# Editing a nanobody against CoA pyrophosphatase

Target, CoA pyrophosphatase from Flavobacteriales: MIERLSSLLKEEPPGYKAQSLLSLGDRVPPDADEFDRLNARKAGVMVLLFLESGSWHTVLINRPSYPGTHSDQMAFPGGKHEEGDVDLLQTALRETHEEIELPPDRIEHVGPLSPLYIPPSNFMVHPYVGMLEGERRWIPEVAEVAEIIEMPLEIIVGTQHVKSHPVRTRYGKMMVPAYEFNGHIIWGATGMMLAEPAAAVGQAGFGNANI

Starting nanobody, numbered sequentially: QVQLVESGGGLVQPGGSLRLSCAASGSIFSENAMGWYRQAPGKQRELVAHITSDGNINYADSVKGRFTISRDNAKNTVYLQMNSLKPEDTAVYYCNEYAGLRIRGRGIILGWVDSWGQGTQVTVSS

Folding the sequences together gives this model.
């Protein structure tokens, strides 16, 4: 099962077509914004998979709120590239270790996902799919992580799970495409990055206890 | 409600200069990234220059060294100084704003919206 997912990701990941299900840009004029023209900052994030009670799950984190925010800051474990990282997979592994105390030797790399450009901060984010090796144990780094969220894959496999949700912003209430889990609304870049592995897992036959 | 108003376009000879301005209203300008895009007839819209709220700047290779983006947060205005203009720079130039809706503690903004101006024509012709 995981070998099929790994082969899919190495050959042809679902890409922007899948990510765009969660995009907010439906009023943006059509253009050919080629992200390879951008001198972007680099970040790596981990899409961690684990099996719990016969069901596949992934890990999200809720970051600490700032004054004026009203809701979750849902993200994958990860962060900025640092000079000591030999590549962005190492960035994702290092940040996962720092944020949830999960060492790199507890994660088997399954495959890369498609990079995502984040215009407001000029970041190119590289997501990587990893598989938990051994005991399910993680501890939040309280300065960076308010809560660790273990989310079943079945609630994101299939496009019917993407629904319009209200979010409160500093510009008022807006309706956005999102996933919802236990009152958490996953949208924006995190939602876009989640849609790609959801499609890949669906193509590989994941989405219930038998994946 | 964000409104972006471009100005400063016009007709110039090759080798000439123009300065575009984009005034923003209804925005928390100092917290948002600003950009200039252009669209020539029959072509797709392309990025020209981009500046983040903390001053990180990108240019398209075709304009690097000739164009300069800058911002004035006190005036809620972004500028594009265009020097050594070529006929290939002829296009409608659009100002845009990427307004972050959530702020990640590590500086990666996870949600955003785009806002666009109406555009200003730049024509480089002898």
């Amino acid at each position: 099962m995981i070998e099929r997912l790994s082969s899919l990701l190495k050959e042809e990941p679902p890409g922007y077509k899948a990510q765009s299900l969660l995009s907010l840009g439906d009023r943006v004029p059509p253009d050919a914004d080629e992200f390879d023209r951008l001198n972007a900052r680099k970040a790596g994030v981990m899409v961690l998979l684990f099996l719990e009670s016969g069901s596949w799950h992934t890990v999200l984190i809720n970051r600490p709120s700032y004054p004026g925010t009203h809701s979750d800051q849902m993200a994958f474990p990860g962060g900025k590239h640092e000079e000591g990282d030999v590549d962005l997979l190492q960035t994702a592994l290092r940040e996962t270790h720092e944020e949830i105390e999960l060492p790199p030797d507890r994660i088997e790399h399954v495959g890369p996902l498609s990079p995502l450009y984040i215009p407001p901060s000029n970041f190119m984010v590289h997501p990587y799919v990893g598989m938990l090796e051994g005991e399910r144990r993680w501890i939040p780094e309280v300065a960076e992580v308010a809560e660790i969220i273990e989310m079943p894959l079945e609630i994101i496999v299939g496009t019917q799970h993407v629904k319009s949700h209200p979010v409160r912003t500093r510009y008022g209430k807006m309706m956005v495409p999102a996933y919802e889990f236990n009152g958490h609304i996953i949208w924006g870049a995190t939602g876009m990055m989640l849609a790609e592995p959801a499609a890949a897992v669906g193509q590989a036959g994941f989405g219930n206890a038998n994946i | 409600q964000v409104q972006l108003v471009e100005s400063g376009g016009g007709l110039v000879q090759p080798g000439g200069s123009l300065r575009l301005s984009c005034a923003a209203s209804g925005s928390i300008f100092s917290e948002n990234a600003m950009g200039w895009y252009r669209q020539a007839p029959g072509k797709q819209r392309e990025l020209v220059a981009h500046i983040t709220s903390d001053g990180n700047i990108n240019y398209a290779d075709s304009v690097k060294g000739r164009f300069t983006i800058s911002r004035d947060n006190a005036k809620n205005t972004v500028y594009l100084q265009m020097n050594s203009l070529k006929p290939e720079d002829t296009a409608v130039y659009y100002c845009n704003e990427y307004a972050g809706l959530r702020i990640r503690g590590r500086g990666i903004i996870l949600g955003w919206v785009d806002s666009w101006g109406q555009g200003t024509q730049v024509t480089v012709s002898s």

All structures and binding effects here are computed estimates that await experimental confirmation.

## Ser27→His/His50→Glu/Glu97→Leu/Arg106→Leu

In the starting binder, the first incumbent, Ser27 and Glu97 graze target Tyr171. His50 touches target Pro119 and Asn122, and Arg106 forms salt bridges with target Glu95 and Glu144. Are these edits predicted to reinforce binding?

No, they are predicted to undermine it severely. No reliable pose emerges, so the lost salt bridges are only one possible cause.

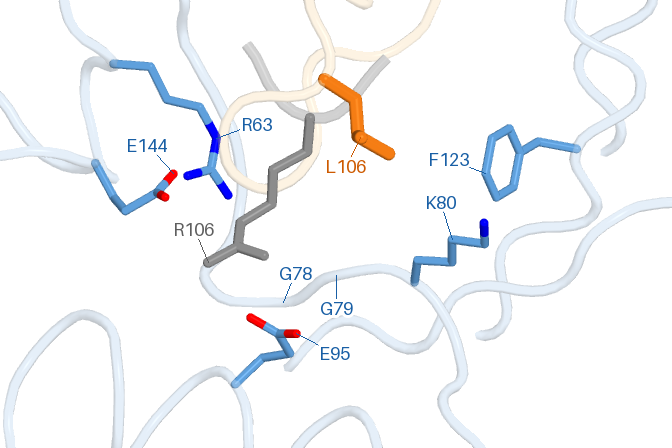
Arg106→Leu near target Arg63, Glu95 and Glu144, with the old side chain gray, the new one orange and target residues blue. In every panel, a dashed line is a polar contact in that particular model; the description keeps to bonds found in a majority of the models.

## Gly26→Ile/Gly105→Phe/Ile108→Leu/Leu110→Trp

Gly26 in CDR1 grazes target Tyr171. In CDR3, Gly105 and Leu110 make backbone hydrogen bonds to target Tyr66 and Ala189, and Ile108 rests on target Phe123. How well is this variant expected to bind?

Probably less well. Ile26 and Phe105 find packing partners, but both backbone bonds disappear and Leu108 makes only glancing contact. Added bulk may unseat the loop.

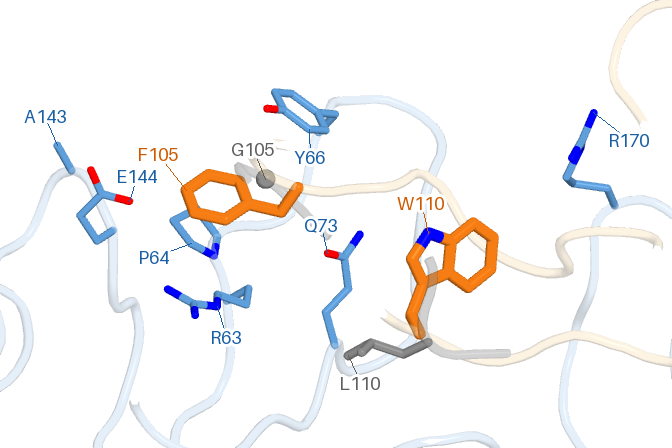
Leu110→Trp and Gly105→Phe near target Arg63, Pro64, Tyr66 and Glu144.

## Ile28→Asn/Gly100→Ser/Leu110→Ile/Trp112→Leu

Ile28 and Gly100 contact target Arg170, Leu110 bonds to target Ala189, and Trp112 covers target Ile118, Pro119 and Pro120. Is weaker binding predicted?

Yes, much weaker binding is predicted, with no dependable pose. Shrinking the tryptophan may sacrifice hydrophobic packing, though its effect is not isolated.

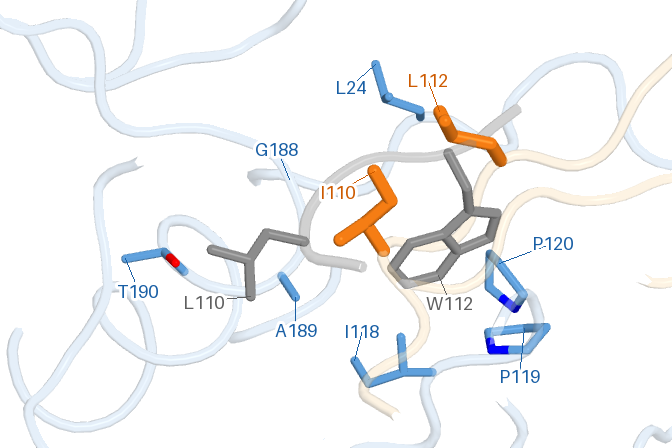
Trp112→Leu and Leu110→Ile, overlaid on the earlier pose, near target Ile118, Pro119, Pro120 and Ala189.

## Arg104→Ser/Gly105→Met

In CDR3, Arg104 lies against the similarly charged target Arg63, and Gly105 bonds to target Tyr66. What happens to the computed affinity?

Predicted affinity decreases. Met105 packs against target Pro64 and Tyr66, but the backbone bond goes, as does binder His50's bond to target Pro119. These losses may outweigh any relief from repulsion.

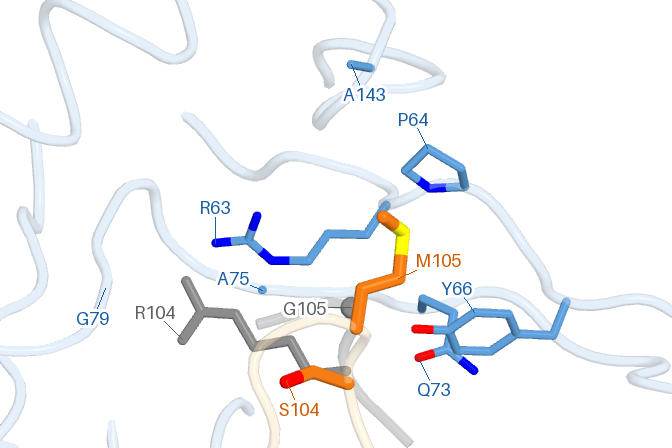
Arg104→Ser and Gly105→Met near target Arg63, Pro64 and Tyr66.

## Ser27→Lys/Gly105→Tyr/Ile109→Asn/Leu110→Tyr

Ser27 skims target Tyr171, Ile109 rests on target Pro120, and Gly105 and Leu110 supply backbone bonds. Would modelled binding suffer?

Yes, it is predicted to suffer greatly, and the model finds no convincing placement. Every larger residue tried at 105 accompanies a loss, suggesting that glycine's size or flexibility matters.

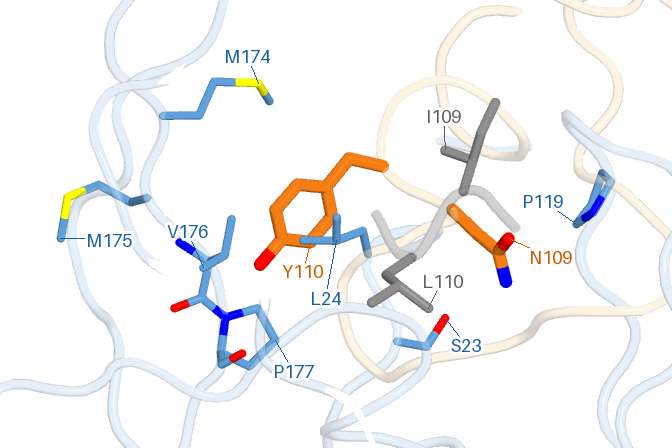
Leu110→Tyr and Ile109→Asn, overlaid on the earlier pose, near target Leu24, Pro119 and Met174.

## Ser27→Thr/Leu110→Asn

Ser27 sits at the interface's edge by target Tyr171, while Leu110 holds target Ala189 through its backbone. Is the interaction expected to be reinforced?

Yes, it is predicted to be, and this variant becomes the incumbent. Asn110 keeps that bond and adds hydrogen bonds to the backbone of target Trp187, Ala189 and Thr190. A small amide can satisfy polar groups that leucine cannot. Since Thr27 makes no lasting contact, Asn110 is the more plausible contributor.

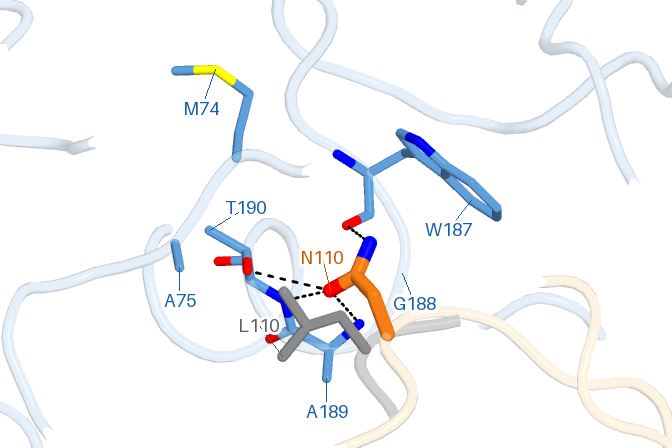
Leu110→Asn near target Trp187, Gly188, Ala189 and Thr190.

## Asn56→Gln/Tyr98→Thr

Asn56 in CDR2 leans on target Arg41 and hydrogen-bonds to target Asn122. Tyr98 in CDR3 covers target Pro119 and Pro120. How well is this variant predicted to bind?

Probably less well. The longer Gln56 bonds to target Arg41 instead. Thr98 still touches the prolines and bonds to target Arg27, but may be a poor substitute for an aromatic ring.

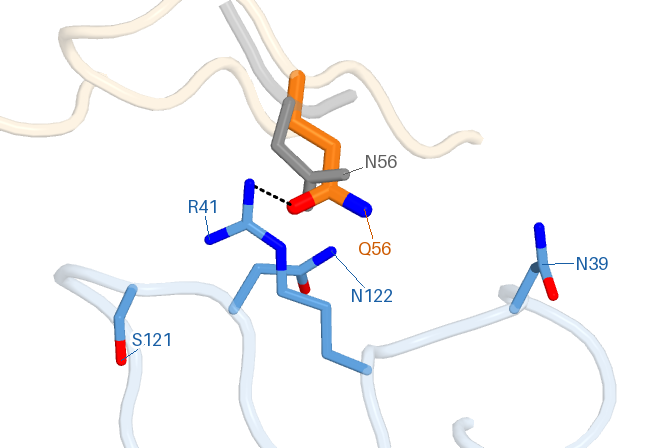
Asn56→Gln near target Asn39, Arg41 and Asn122.

## Asp54→Ile/Tyr98→Trp/Asn110→Thr/Asp114→Gln

Asp54 forms a salt bridge with target Arg41, Tyr98 covers the prolines, Asn110 bonds around target Ala189, and Asp114 grazes target Asp26. Is weaker binding expected?

Yes, far weaker binding is predicted. Trp98 and Gln114 both pack against the target, but Ile54 loses contact and Thr110 keeps only the backbone-to-backbone bond. Giving up two polar anchors probably explains the drop.

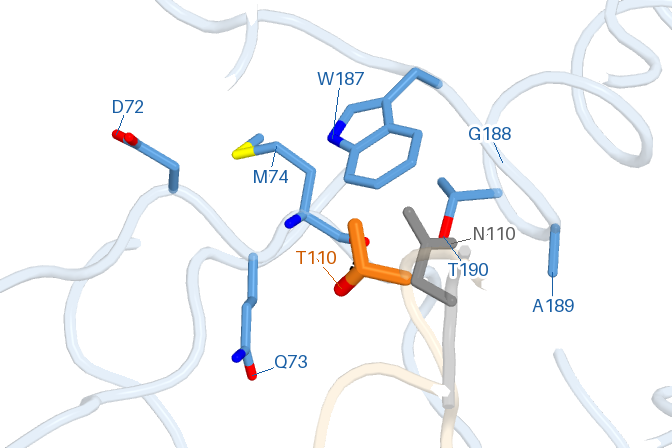
Asn110→Thr near target Gln73, Trp187, Ala189 and Thr190.

## Glu31→Asp/Ile103→Gly/Arg106→Gly/Asp114→Thr

Glu31 pairs with target Arg170, Ile103 touches target Arg168 and Thr169, and Asp114 skims target Asp26. Arg106 has no stable partner in the incumbent. What is the computed effect on affinity?

Predicted affinity increases, and these edits are carried forward. Asp31 keeps the salt bridge and adds packing. The other edited positions make little or no contact, but binder Arg102 gains contacts with target Ser71, Asp72 and Trp187. The glycines may let CDR3 settle, although no single edit can be credited.

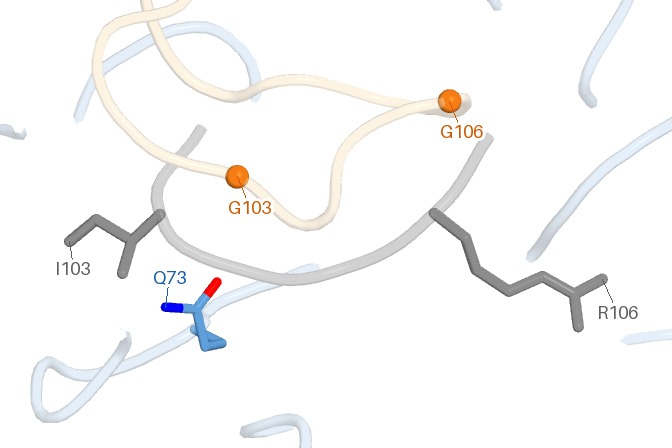
Ile103→Gly and Arg106→Gly near target Gln73, with the old binder overlaid on the new pose.

## Ser30→Gly/Asn56→Val

Ser30 in CDR1 has no persistent contact, whereas Asn56 engages target Arg41 and Asn122. Would modelled binding suffer?

Yes, heavily, by prediction. Val56 hardly reaches either residue, and the binder shifts. Valine's side chain cannot hydrogen-bond, which probably matters in this polar patch.

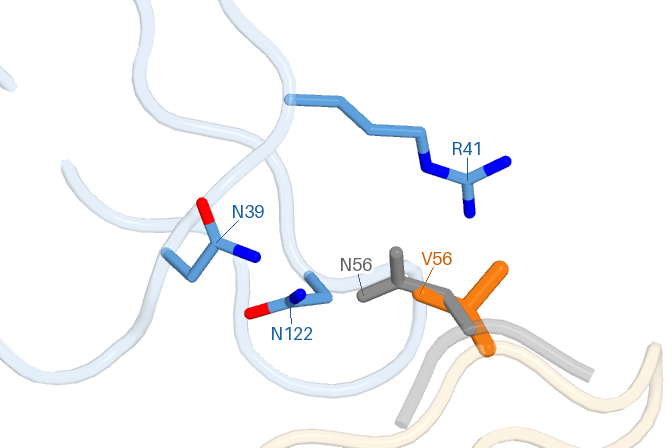
Asn56→Val near target Asn39, Arg41 and Asn122.

## Tyr98→Thr/Arg104→His

Tyr98 lies on target Pro119 and Pro120, while Arg104 now has no steady partner. Is binding expected to be reinforced?

No, it is predicted to be much undermined. Thr98 still meets the prolines and His104 stays free, but binder Leu101 loses its backbone bond to target Arg170. Losing the ring may loosen CDR3, though the contacts explain little of so large a drop.

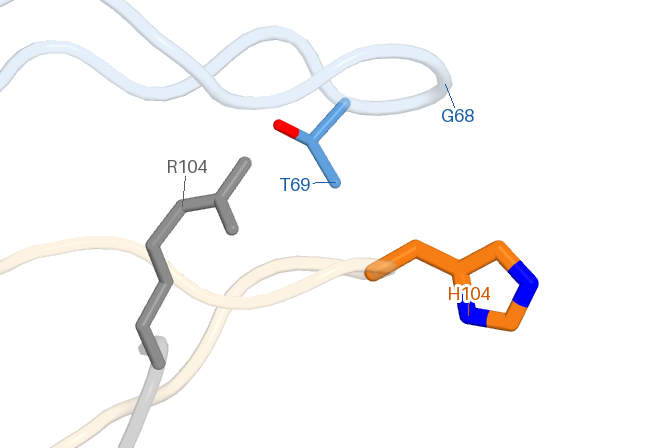
Arg104→His near target Gly68 and Thr69, with the old binder overlaid on the new pose.

## Asn56→Gln/Trp112→Phe

Asn56 bonds to target Asn122, and Trp112 spans target Ile118, Pro119 and Pro120. How well is this variant expected to bind?

Probably far less well. Gln56 gains hydrogen bonds, but Phe112 no longer reaches target Ile118, and other CDR3 contacts vanish. The larger ring may be needed to brace the loop.

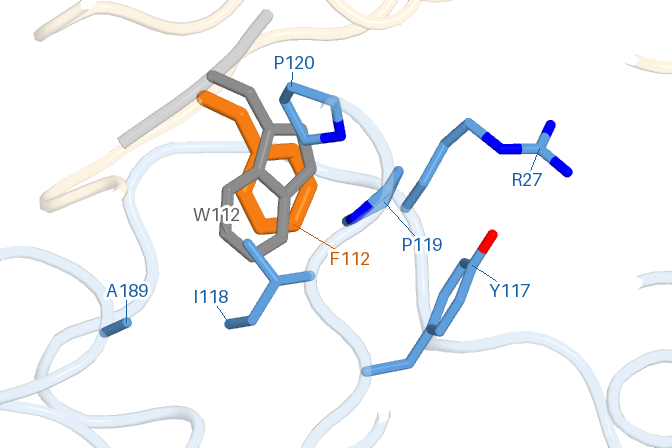
Trp112→Phe near target Ile118, Pro119 and Pro120.

## Thr27→Gln/Asp31→Pro

In CDR1, Thr27 brushes target Tyr171 and Asp31 pairs with target Arg170. Is weaker binding predicted?

No, comparable binding is expected, and the incumbent stays. Pro31 gives up the salt bridge, but binder Gln27, Phe29 and Ser30 pick up contacts on those two target residues, which may compensate.

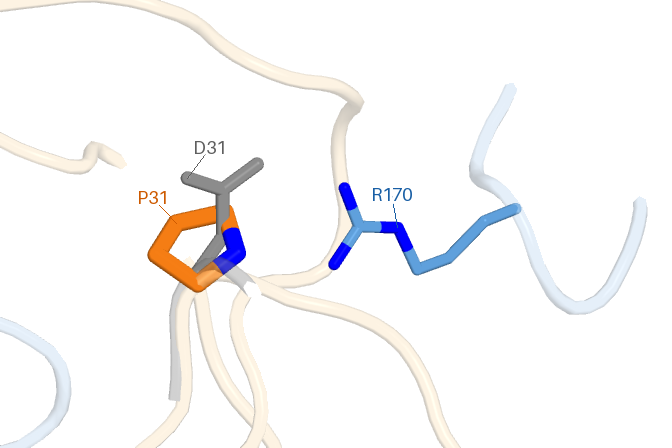
Asp31→Pro near target Arg170.

## Asn32→Ile/Gly100→Trp/Arg102→Trp/Arg104→Met

Asn32 and Arg104 lack steady partners, and Gly100 skims target Arg170 and Tyr171. Arg102 hydrogen-bonds to target Ser71, Asp72 and Arg168. What happens to the computed affinity?

Predicted affinity falls sharply, and no trustworthy pose remains. Two tryptophans may crowd the loop, and neither can reproduce arginine's fan of hydrogen bonds.

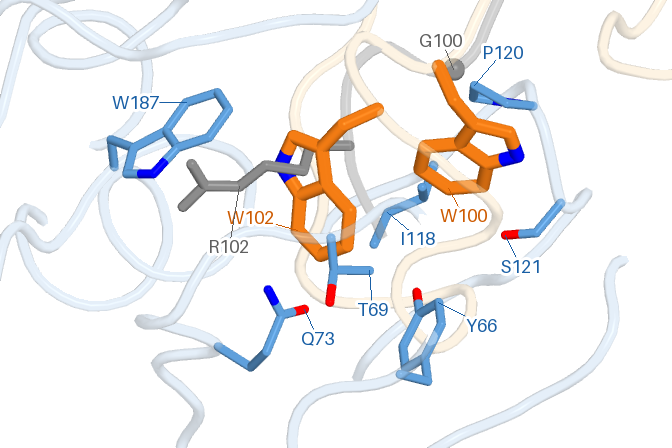
Arg102→Trp and Gly100→Trp near target Tyr66, Gln73, Pro120 and Trp187.

## Asn58→Leu/Tyr98→Val

Asn58 in CDR2 touches target Asn39, and Tyr98 covers the proline pair. Would modelled binding suffer?

Yes, a large loss is predicted. Leu58 moves to target Leu38 and Val98 stays on the prolines, but the binder shifts and loses packing along target Pro120 to Asn122. Removing the tyrosine is again a suspect.

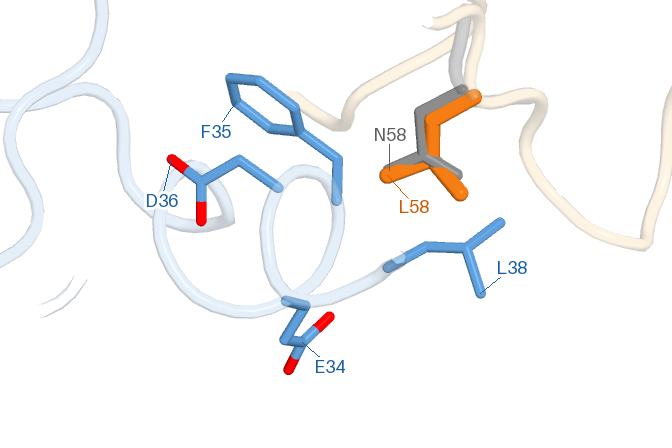
Asn58→Leu near target Phe35 and Leu38, with the old binder overlaid on the new pose.

## Asp31→Glu/Asn56→Asp/Leu101→Asp/Arg102→Gly

Asp31 pairs with target Arg170, and Asn56 bonds to target Asn122. Leu101 nestles among target Thr169, Tyr171 and Met174, while Arg102 engages target Ser71 and Trp187. Are these edits expected to reinforce the interaction?

No, they are predicted to undermine it badly. Glu31 and Asp56 form salt bridges with target Arg170 and Arg41, but positions 101 and 102 nearly disengage and the pose moves. A carboxylate probably suits leucine's largely nonpolar site poorly, and glycine has no side chain to replace arginine's.

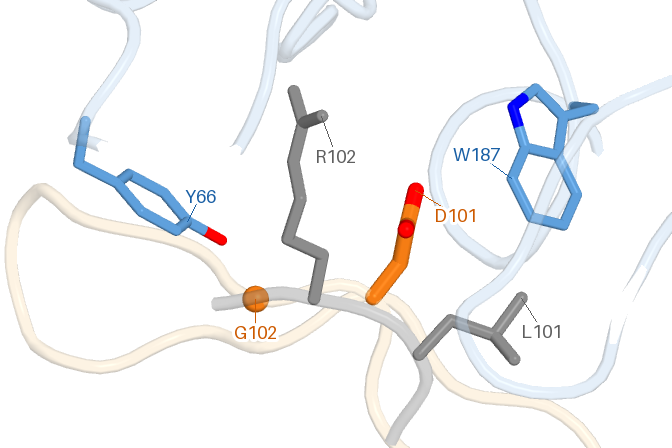
Leu101→Asp and Arg102→Gly near target Tyr66 and Trp187, with the old binder overlaid on the new pose.

## Asn58→Leu/Gly100→Val

Asn58 rests on target Asn39, and Gly100 grazes target Arg170 and Tyr171. How well is this variant predicted to bind?

Probably about as well as the incumbent, which is retained. In a shifted pose, Leu58 packs against target Phe35, Leu38 and Asn122, and Val100 against target Pro120. Leucine seems tolerable at 58, pointing to Tyr98→Val as the likelier problem in the earlier pairing.

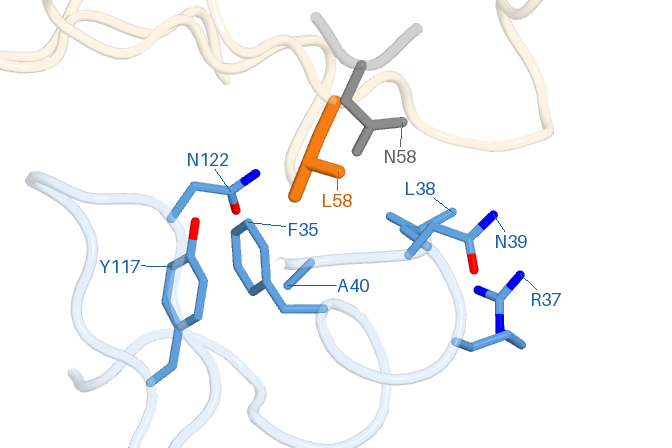
Asn58→Leu near target Phe35, Leu38 and Asn122.

## Ile28→Ser/Ile57→Val/Tyr98→Pro/Arg104→Ser

Ile28 lies against target Arg170, Ile57 grazes target Asn39, Tyr98 covers the prolines, and Arg104 is unengaged. Is weaker binding expected?

Yes, much weaker binding is predicted, without a credible pose. Proline may distort the base of CDR3, while serine offers less packing surface at 28.

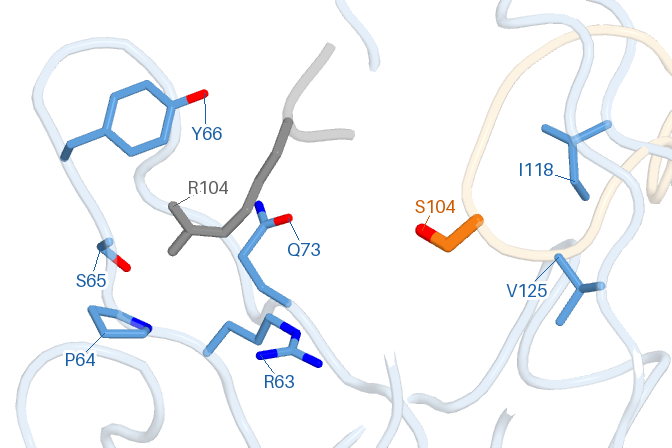
Arg104→Ser, overlaid on the earlier pose, near target Arg63, Tyr66 and Gln73.

## What this target wants from a binder

The best design carries Ser27→Thr/Glu31→Asp/Ile103→Gly/Arg106→Gly/Leu110→Asn/Asp114→Thr. It is predicted to bind far better than the start, with moderate confidence in its interface.

Its sequence: QVQLVESGGGLVQPGGSLRLSCAASGTIFSDNAMGWYRQAPGKQRELVAHITSDGNINYADSVKGRFTISRDNAKNTVYLQMNSLKPEDTAVYYCNEYAGLRGRGGGIINGWVTSWGQGTQVTVSS

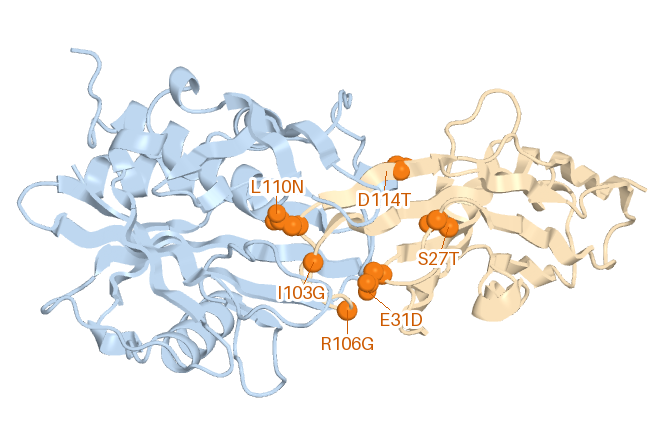
The final complex, with the target pale blue, the binder pale orange and side chains that differ from the start as orange spheres.

The predictions favor aromatic cover for target Ile118 to Pro120, specifically binder Tyr98 and Trp112, and a small amide at 110 to bond with the backbone around target Ala189. They also favor Leu101 against target Tyr171 and Met174, Arg102 reaching target Ser71 and Asp72, and Asp54 and Asn56 facing target Arg41 and Asn122. Glycines at 103, 105 and 106 appear to suit CDR3, while 27, 31 and 58 allow some latitude.

The predictions disfavor bulk at 105 or 110, replacing either aromatic anchor, and trading the polar residues at 54, 56 or 102 for nonpolar ones. Because the edits came in groups, these preferences remain inferences.